Q: The target is a cytochrome c oxidase assembly factor Coa1 family protein from Empedobacter stercoris: MNRLTSNSDVMKHAMNIINHNPEIRQKLGTDIETDGMYIGNISISNNKGEANITVPIKGTKGTGSAIIVGKKEFDKWIYEKIAVQIDETGEVIQIEKVKE

The starting nanobody, numbered sequentially along its chain, is: QVQLQESGGGLVQAGGSLRLSCAASGHTKRIVLMGWFRQAPGKEREFVGAIVWLGAATSYADSVKDRFTISRDNAKNTVYLEMNNLKPEDTAVYYCAASLRLPSNYPLQSPDTYWGQGTQVTVSS

A model of the two together, with the target as the first chain:
Amino acid sequence: MNRLTSNSDVMKHAMNIINHNPEIRQKLGTDIETDGMYIGNISISNNKGEANITVPIKGTKGTGSAIIVGKKEFDKWIYEKIAVQIDETGEVIQIEKVKE
Amino acid sequence: QVQLQESGGGLVQAGGSLRLSCAASGHTKRIVLMGWFRQAPGKEREFVGAIVWLGAATSYADSVKDRFTISRDNAKNTVYLEMNNLKPEDTAVYYCAASLRLPSNYPLQSPDTYWGQGTQVTVSS
Repeated sequence: MNRLTSNSDVMKHAMNIINHNPEIRQKLGTDIETDGMYIGNISISNNKGEANITVPIKGTKGTGSAIIVGKKEFDKWIYEKIAVQIDETGEVIQIEKVKE
Repeated sequence: QVQLQESGGGLVQAGGSLRLSCAASGHTKRIVLMGWFRQAPGKEREFVGAIVWLGAATSYADSVKDRFTISRDNAKNTVYLEMNNLKPEDTAVYYCAASLRLPSNYPLQSPDTYWGQGTQVTVSS
């Protein structure tokens, strides 16, 4: 089934940013991809949406969890948090944070 | 390396409410996920729900969805289970669990999981 959903777009965006982050690459290596089903929810109503999902990820050097929090406004996703927690150490690497 | 202490169990009438707490201590920096399991007499331990520590994302078993709510207080390293509209089939020992990694599949069952001693919840008809 070729259904495009907002969680598909959100996940692709997050994984692209994760794979291009130097700190995460140092800890998890390359070819970082999801390693299971996500916890949380993505909801879309009209031109608004919310996402708060966390998904296991695996690279060539290690594993972790990706945390993705965002809102869809005016057909655009604005990401409030994209972060990775490293399984081995518990270290949190913040990639995306909206200015406060 | 992680210790978990549950509290808040007890006896309640059907339709009633109860709030469980679970405080984590020890090496809590590595906690990724906390949650609740329950075990009724003669049954296997079953998943109730979980909350991701950093993002607060939640997941629930179908049998408790819309009646139970999990929340957390990161400053106190504590997770809560708020149980509403309780039914006799909710009677069980409730166990807090903490995991140092997100499991690839549900329910949360892995060797990186720490368990509390459990707290009894009894729902009378």

A: The structures and binding effects described here, however plausible, are computed and not measured.

Q: What does Arg30Asn + Arg101Tyr do to the nanobody?

A: The pair is predicted to impair binding. Both arginines engage target Asp87: Arg30, in CDR1, hydrogen-bonds to its backbone, and Arg101, in CDR3, forms a salt bridge with it. The replacements keep neither bond, and packing on target Thr89 and Gly90 fades. This acidic loop seems to suit long, positive side chains, and the starting design remains the running best.

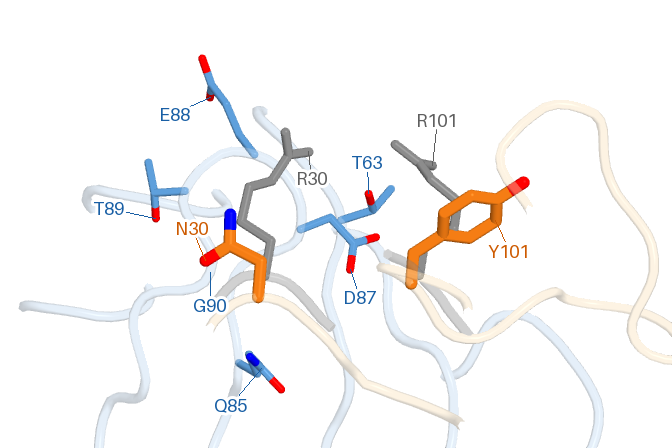
Arg30Asn + Arg101Tyr near target Asp87, Thr89 and Gly90, with old side chains gray, new ones orange and target residues blue. Only one of the repeated predictions is pictured each time, with dashes for its possible hydrogen bonds; the text follows the consensus of the predictions, so the two can differ.

Q: How does Thr58Pro in CDR2 fare?

A: It is predicted to bind far worse. Thr58 only grazes target Ile39 and Gly40, but with proline there, binder Gly55 loses its hydrogen bond to target Asn52 and binder Ala57 leaves Ile39. Proline restricts the backbone and lacks an amide hydrogen, so it may distort this whole stretch.

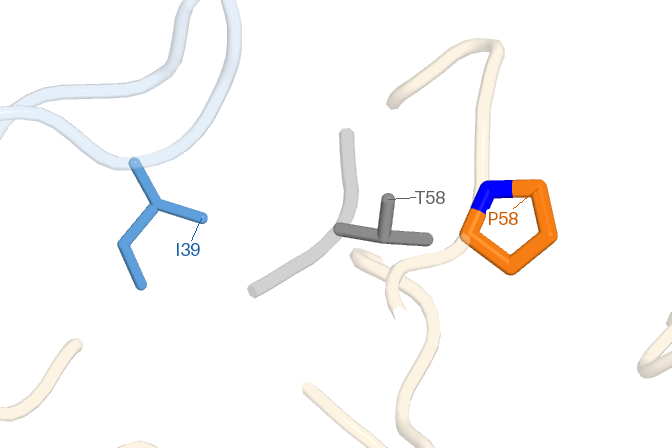
Thr58Pro beside target Ile39.

Q: And Ser104Ile in CDR3?

A: It scores about level with the running best. Serine hydrogen-bonds to the backbone of target Asp35 and Met37, whereas isoleucine merely brushes that loop. Those bonds appear dispensable, but the edit brings no gain and is not kept.

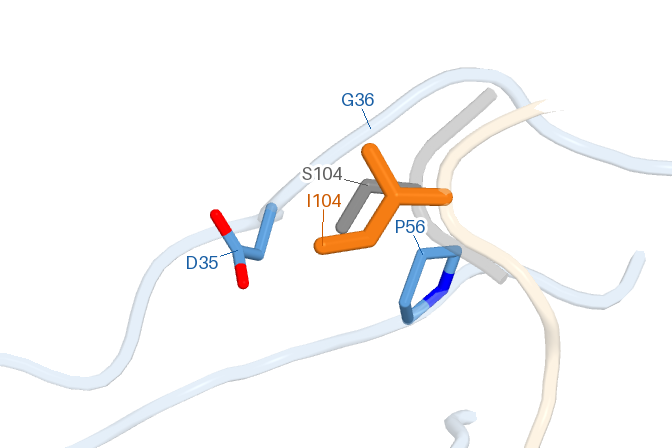
Ser104Ile with target Asp35, Gly36 and Pro56.

Q: What comes of Leu54Tyr + Leu100Lys?

A: Predicted binding is essentially unchanged. In CDR2, Leu54 rests against target Ile67, Gln85 and Val92, while tyrosine keeps only Val92. CDR3 position 100 hardly reaches target Asp87 with either side chain. Binder Arg30 gains contact with target Glu88, which might offset the lost packing.

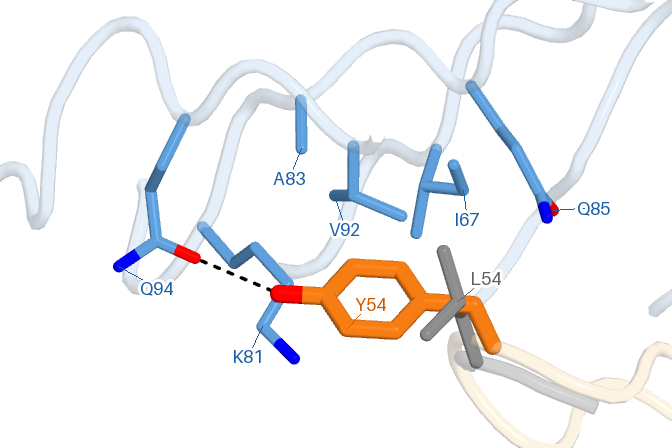
Leu54Tyr near target Ile67, Gln85 and Val92.

Q: What about Gly55Tyr + Ser59Tyr, both in CDR2?

A: This step scores far below the running best. Tyr55 lies against target Ile67, Val69 and Lys81, and Tyr59 against target Ile39. However, the glycine's backbone bond to target Asn52 disappears, binder Val52 and Ala57 lose Ile39, and binder Leu54 loses target Gln85. The rings may make their contacts by displacing the rest of the loop.

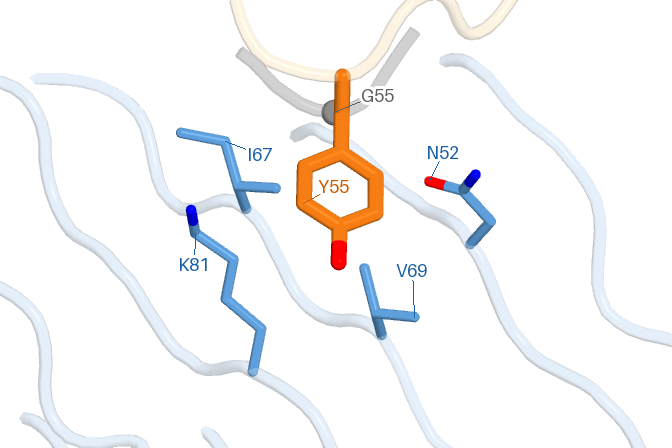
Gly55Tyr among target Asn52, Ile67, Val69 and Lys81.

Q: How does Tyr106Met in CDR3 compare?

A: It is predicted to be tolerated, without benefit. Tyrosine leans on target Ile39, and methionine finds no stable contact, which suggests the ring contributes little.

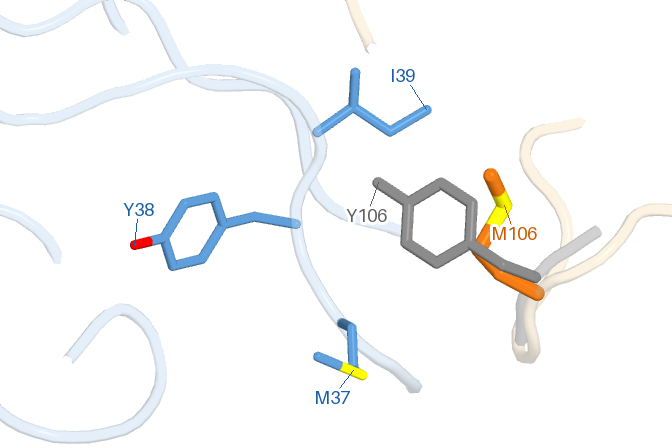
Tyr106Met beside target Met37, Tyr38 and Ile39.

Q: What happens with Arg30His + Leu102Phe + Tyr106Arg?

A: The combination is inferior by the score. His30 bonds to the backbone of target Thr89 instead of Asp87, and Arg106 loses touch with target Ile39. In CDR3, Phe102 retains the leucine's contacts with target Ile39, Thr54, Val55 and Pro56 and adds Ser65. Wider contact there does not rescue the design, and no single edit can be blamed.

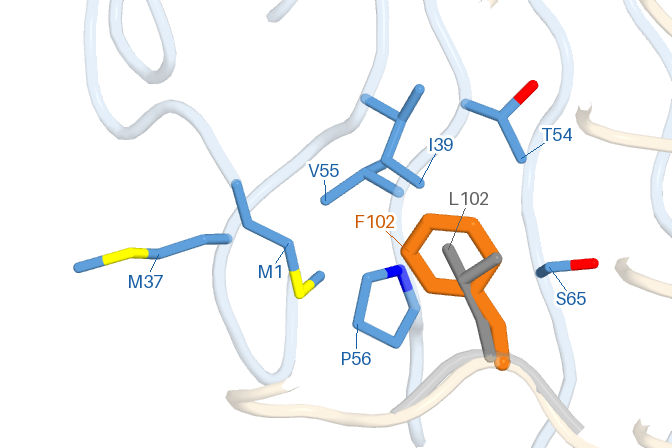
Leu102Phe with target Ile39, Thr54, Val55, Pro56 and Ser65.

Q: And with Ile31Gly + Leu33Tyr + Leu54Arg?

A: That design is predicted to bind worse. In CDR1, Gly31 gains a backbone bond to target Gln85, but Tyr33 gives up target Ile39 and binder Arg30 loses its bond to target Asp87. Arg54 keeps only target Val92. Tyrosine at 54 shows the same narrowing without a net penalty, so the cost may lie in CDR1 or in placing a charge on a hydrophobic patch.

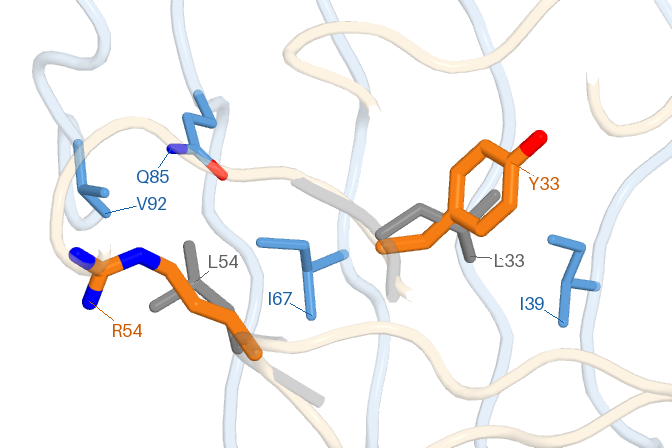
Leu54Arg + Leu33Tyr near target Ile39, Ile67, Gln85 and Val92.

Q: Where does Leu100His + Ser104His land?

A: It scores on a par with the running best. His100 stays at the fringe of target Asp87, while His104 trades the bond to target Met37 for packing and an added hydrogen bond on Asp35. Binder Leu102 shifts from target Ile39 to Ser65, and binder Arg30 reaches target Glu88. The exchanges appear to balance.

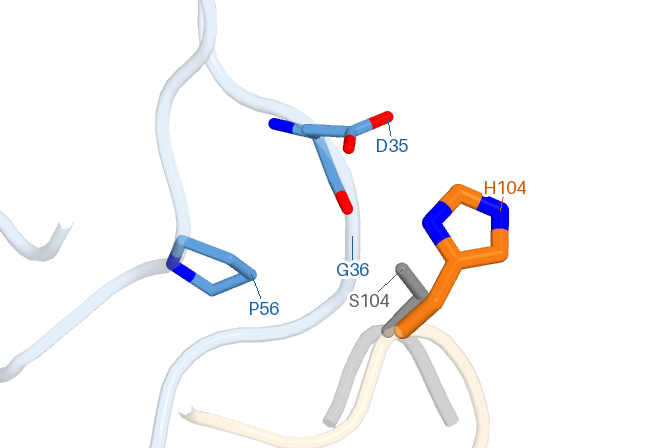
Ser104His beside target Asp35, Gly36 and Pro56.

Q: What is the effect of Ser59Pro + Leu102Ser + Tyr106Lys?

A: It is predicted to be damaging. Ser102 hydrogen-bonds to target Ser65 but keeps only Pro56 from the patch that leucine covers. Lys106 leaves target Ile39, although Pro59 reaches it. Among other shifts, binder Gly55 loses its bond to target Asn52. Uncovering the leucine's patch is a plausible cause, though this step does not isolate it.

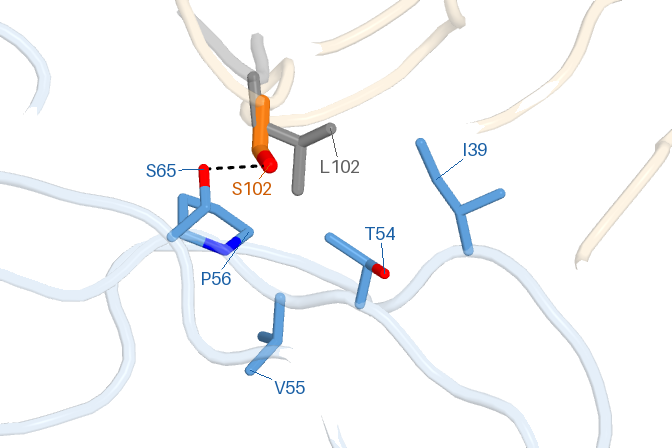
Leu102Ser with target Ile39, Thr54, Val55, Pro56 and Ser65.

Q: What does Lys29Gln do in CDR1?

A: It makes no real difference to predicted binding. Lysine only skims target Gln85, Thr89 and Gly90. Glutamine gains a backbone bond to Gln85, and binder Leu102 picks up target Ser65, so added contacts alone do not guarantee a gain.

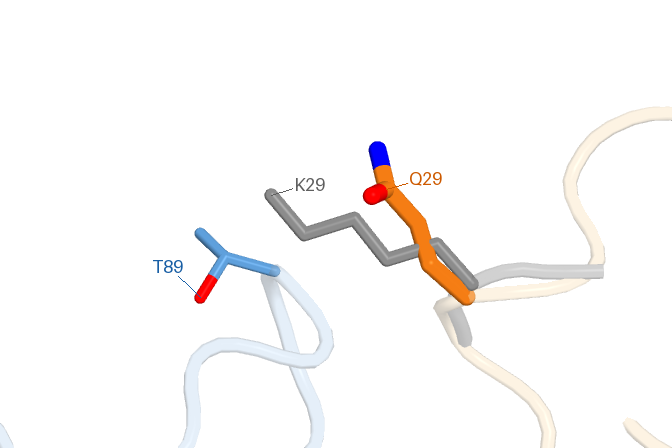
Lys29Gln near target Thr89.

Q: And Leu33Thr?

A: The edit is predicted to be neutral. The shorter threonine scarcely reaches target Ile39, while binder Arg30 and Leu54 lose packing on target Thr89 and Gln85, respectively. A leucine at 33 therefore seems optional.

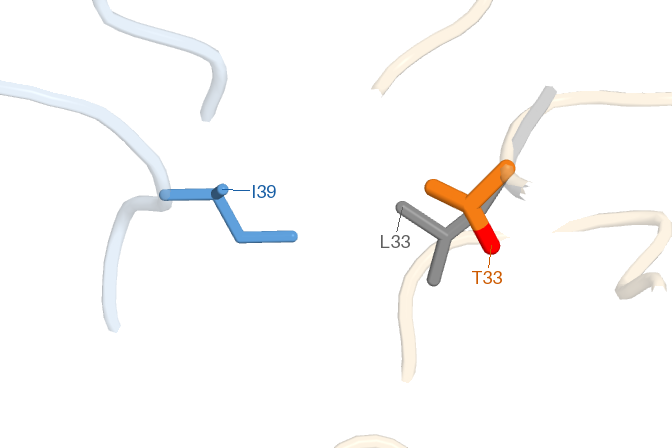
Leu33Thr beside target Ile39.

Q: How about Ser99Leu + Asp112Tyr in CDR3?

A: The pair scores about the same as the running best. Neither position holds a lasting target contact before or after. Binder Leu102 gains target Ser65 and binder Leu108 gains target Ile39, to no evident benefit.

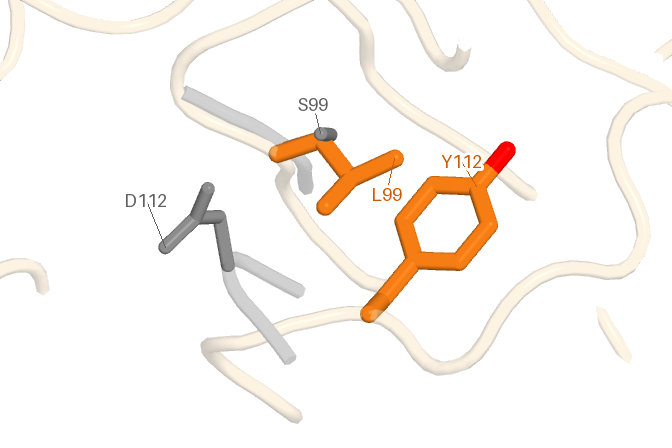
Ser99Leu + Asp112Tyr, with no target residue close enough to draw.

Q: What follows from Arg30Lys + Val52Thr + Arg101Lys?

A: These are predicted to be tolerated, leaving the starting design as the running best. Lys30 still lies on target Thr89 and Gly90 and bonds to the backbone of Glu88. Lys101 touches target Asp87 without the salt bridge, and Thr52 in CDR2 keeps its packing while adding a hydrogen bond to target Thr54. Compared with the first step, retaining length and positive charge may be what matters, though Thr52 could be compensating.

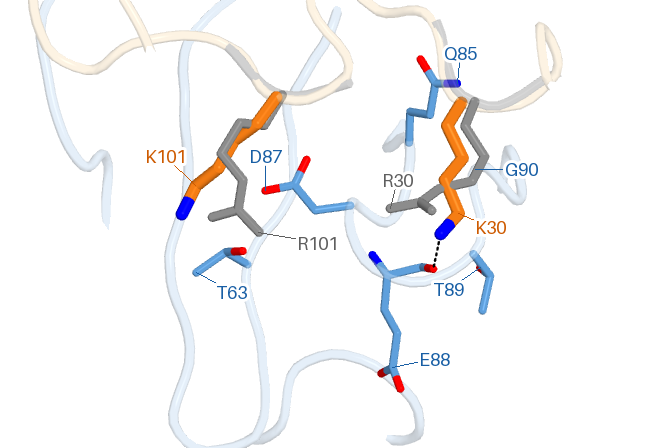
Arg30Lys + Arg101Lys near target Asp87, Glu88, Thr89 and Gly90.

Q: What about Leu54Val?

A: It is predicted to improve binding and gives the new running best. Valine holds target Ile67 and Val92 while releasing Gln85. Elsewhere, binder Arg30 gains target Glu88 and binder Leu102 gains target Ser65. Both gains also occur in neutral steps, so they hardly explain the result. Perhaps a compact hydrophobic side chain simply sits better on these strands.

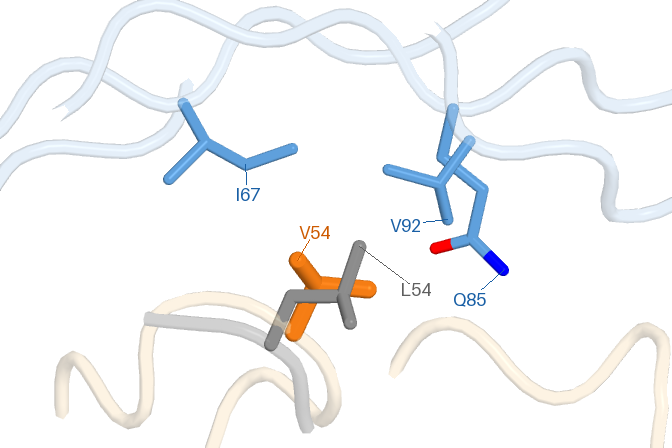
Leu54Val with target Ile67, Gln85 and Val92.

Q: With Val54 in place, how does Val52Glu + Gly55Met + Tyr106Phe fare?

A: It is predicted to impair binding severely and is dropped. Glu52 keeps target Thr54 but moves from Ile39 to Ile67, bringing a charge against a hydrophobic side chain. Met55 keeps the bond to target Asn52 and reaches Ile67, Val69 and Lys81, while binder Val54 loses target Val92 and binder Ala57 loses Ile39. Position 106 grazes target Met37 either way. The echo of Gly55Tyr suggests that bulk at 55 displaces CDR2, although neither edit is tested alone.

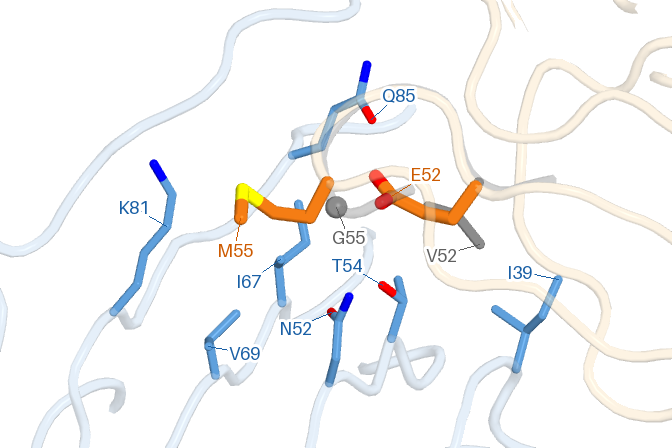
Gly55Met + Val52Glu among target Ile39, Asn52, Thr54, Ile67, Val69 and Lys81.

Q: What comes of Ile31Leu + Ala56Thr?

A: This pair scores above the running best, and both edits are carried forward. Position 31 bonds through its backbone to target Gln85 before and after. In CDR2, Thr56 hydrogen-bonds to target Asn52, which alanine only brushes, as binder Gly55 gives up its own bond there. Binder Val54, Ala57 and Ser59 gain target Gln85, Ile53 and Ile39, respectively, while CDR1 loses some packing. A better seated CDR2 is a reasonable inference, but the credit belongs to the pair.

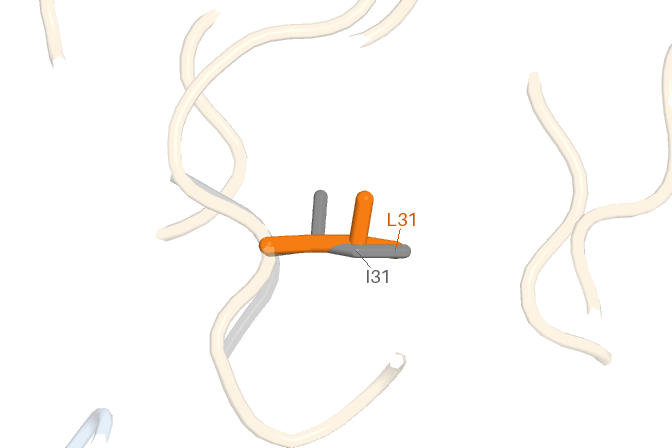
Ile31Leu, with no target residue near enough to show.

Q: And Pro103Arg + Gln109Glu + Asp112Tyr, all in CDR3?

A: The set is predicted to be advantageous and joins the running best. Pro103 lightly touches target Pro56, and none of the new residues holds a steady target contact, so direct contacts do not explain the gain. Binder Arg101 gains a bond to the backbone of target Gly64, binder Lys29 and Arg30 reach target Gly90 and Glu88, and binder Val52 leaves target Ile39. The edits may act indirectly by reshaping CDR3.

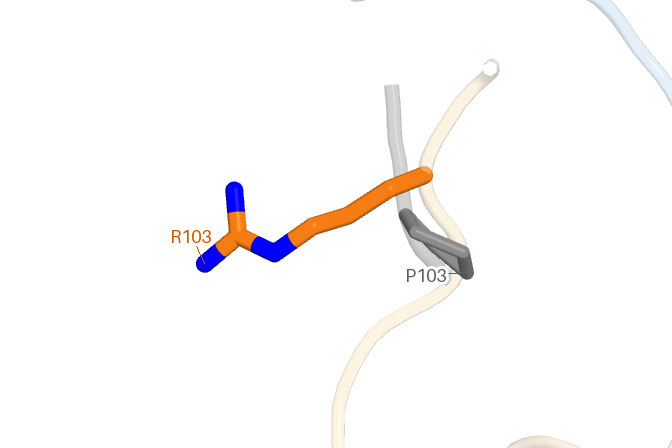
Pro103Arg, with no target residue within drawing range.

Q: Which design is best overall?

A: The one carrying Ile31Leu + Leu54Val + Ala56Thr + Pro103Arg + Gln109Glu + Asp112Tyr is predicted to bind far better than the start, and its interface is modelled with confidence: QVQLQESGGGLVQAGGSLRLSCAASGHTKRLVLMGWFRQAPGKEREFVGAIVWVGTATSYADSVKDRFTISRDNAKNTVYLEMNNLKPEDTAVYYCAASLRLRSNYPLESPYTYWGQGTQVTVSS

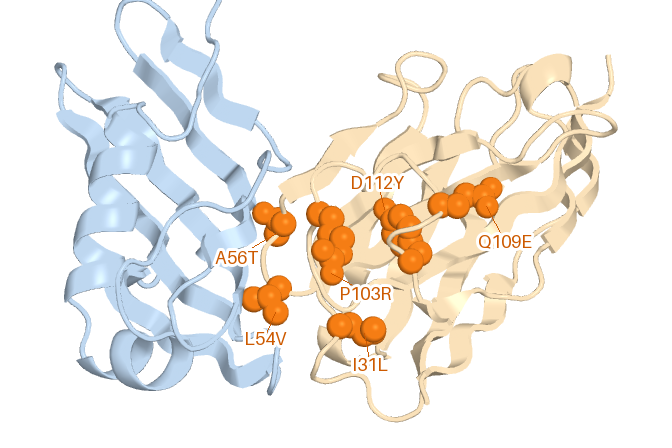
The final complex, with the target pale blue, the binder pale orange and side chains that differ from the start as orange spheres.

Q: What does this target want from a binder?

A: The predictions favor long, positive side chains at binder positions 30 and 101, facing the target's acidic loop around Asp87 and Glu88. In the final model, Arg101 also forms a salt bridge with target Asp35. On the target's strands, they favor modest hydrophobic residues: binder Val54 against Ile67 and Val92, and binder Leu102 across Thr54, Val55, Pro56 and the nearby loop residue Ile39. The best design also has a hydrogen-bonding threonine at 56 for target Asn52 and a backbone bond from 31 to target Gln85. Binder positions 29, 33, 104 and 106 each accept at least one substitution.

The predictions most clearly disfavor proline at binder position 58. On the less certain evidence of combined edits, they also argue against bulk at 55, charge at 52 or 54, a small polar residue at 102, and removing both positive charges at 30 and 101.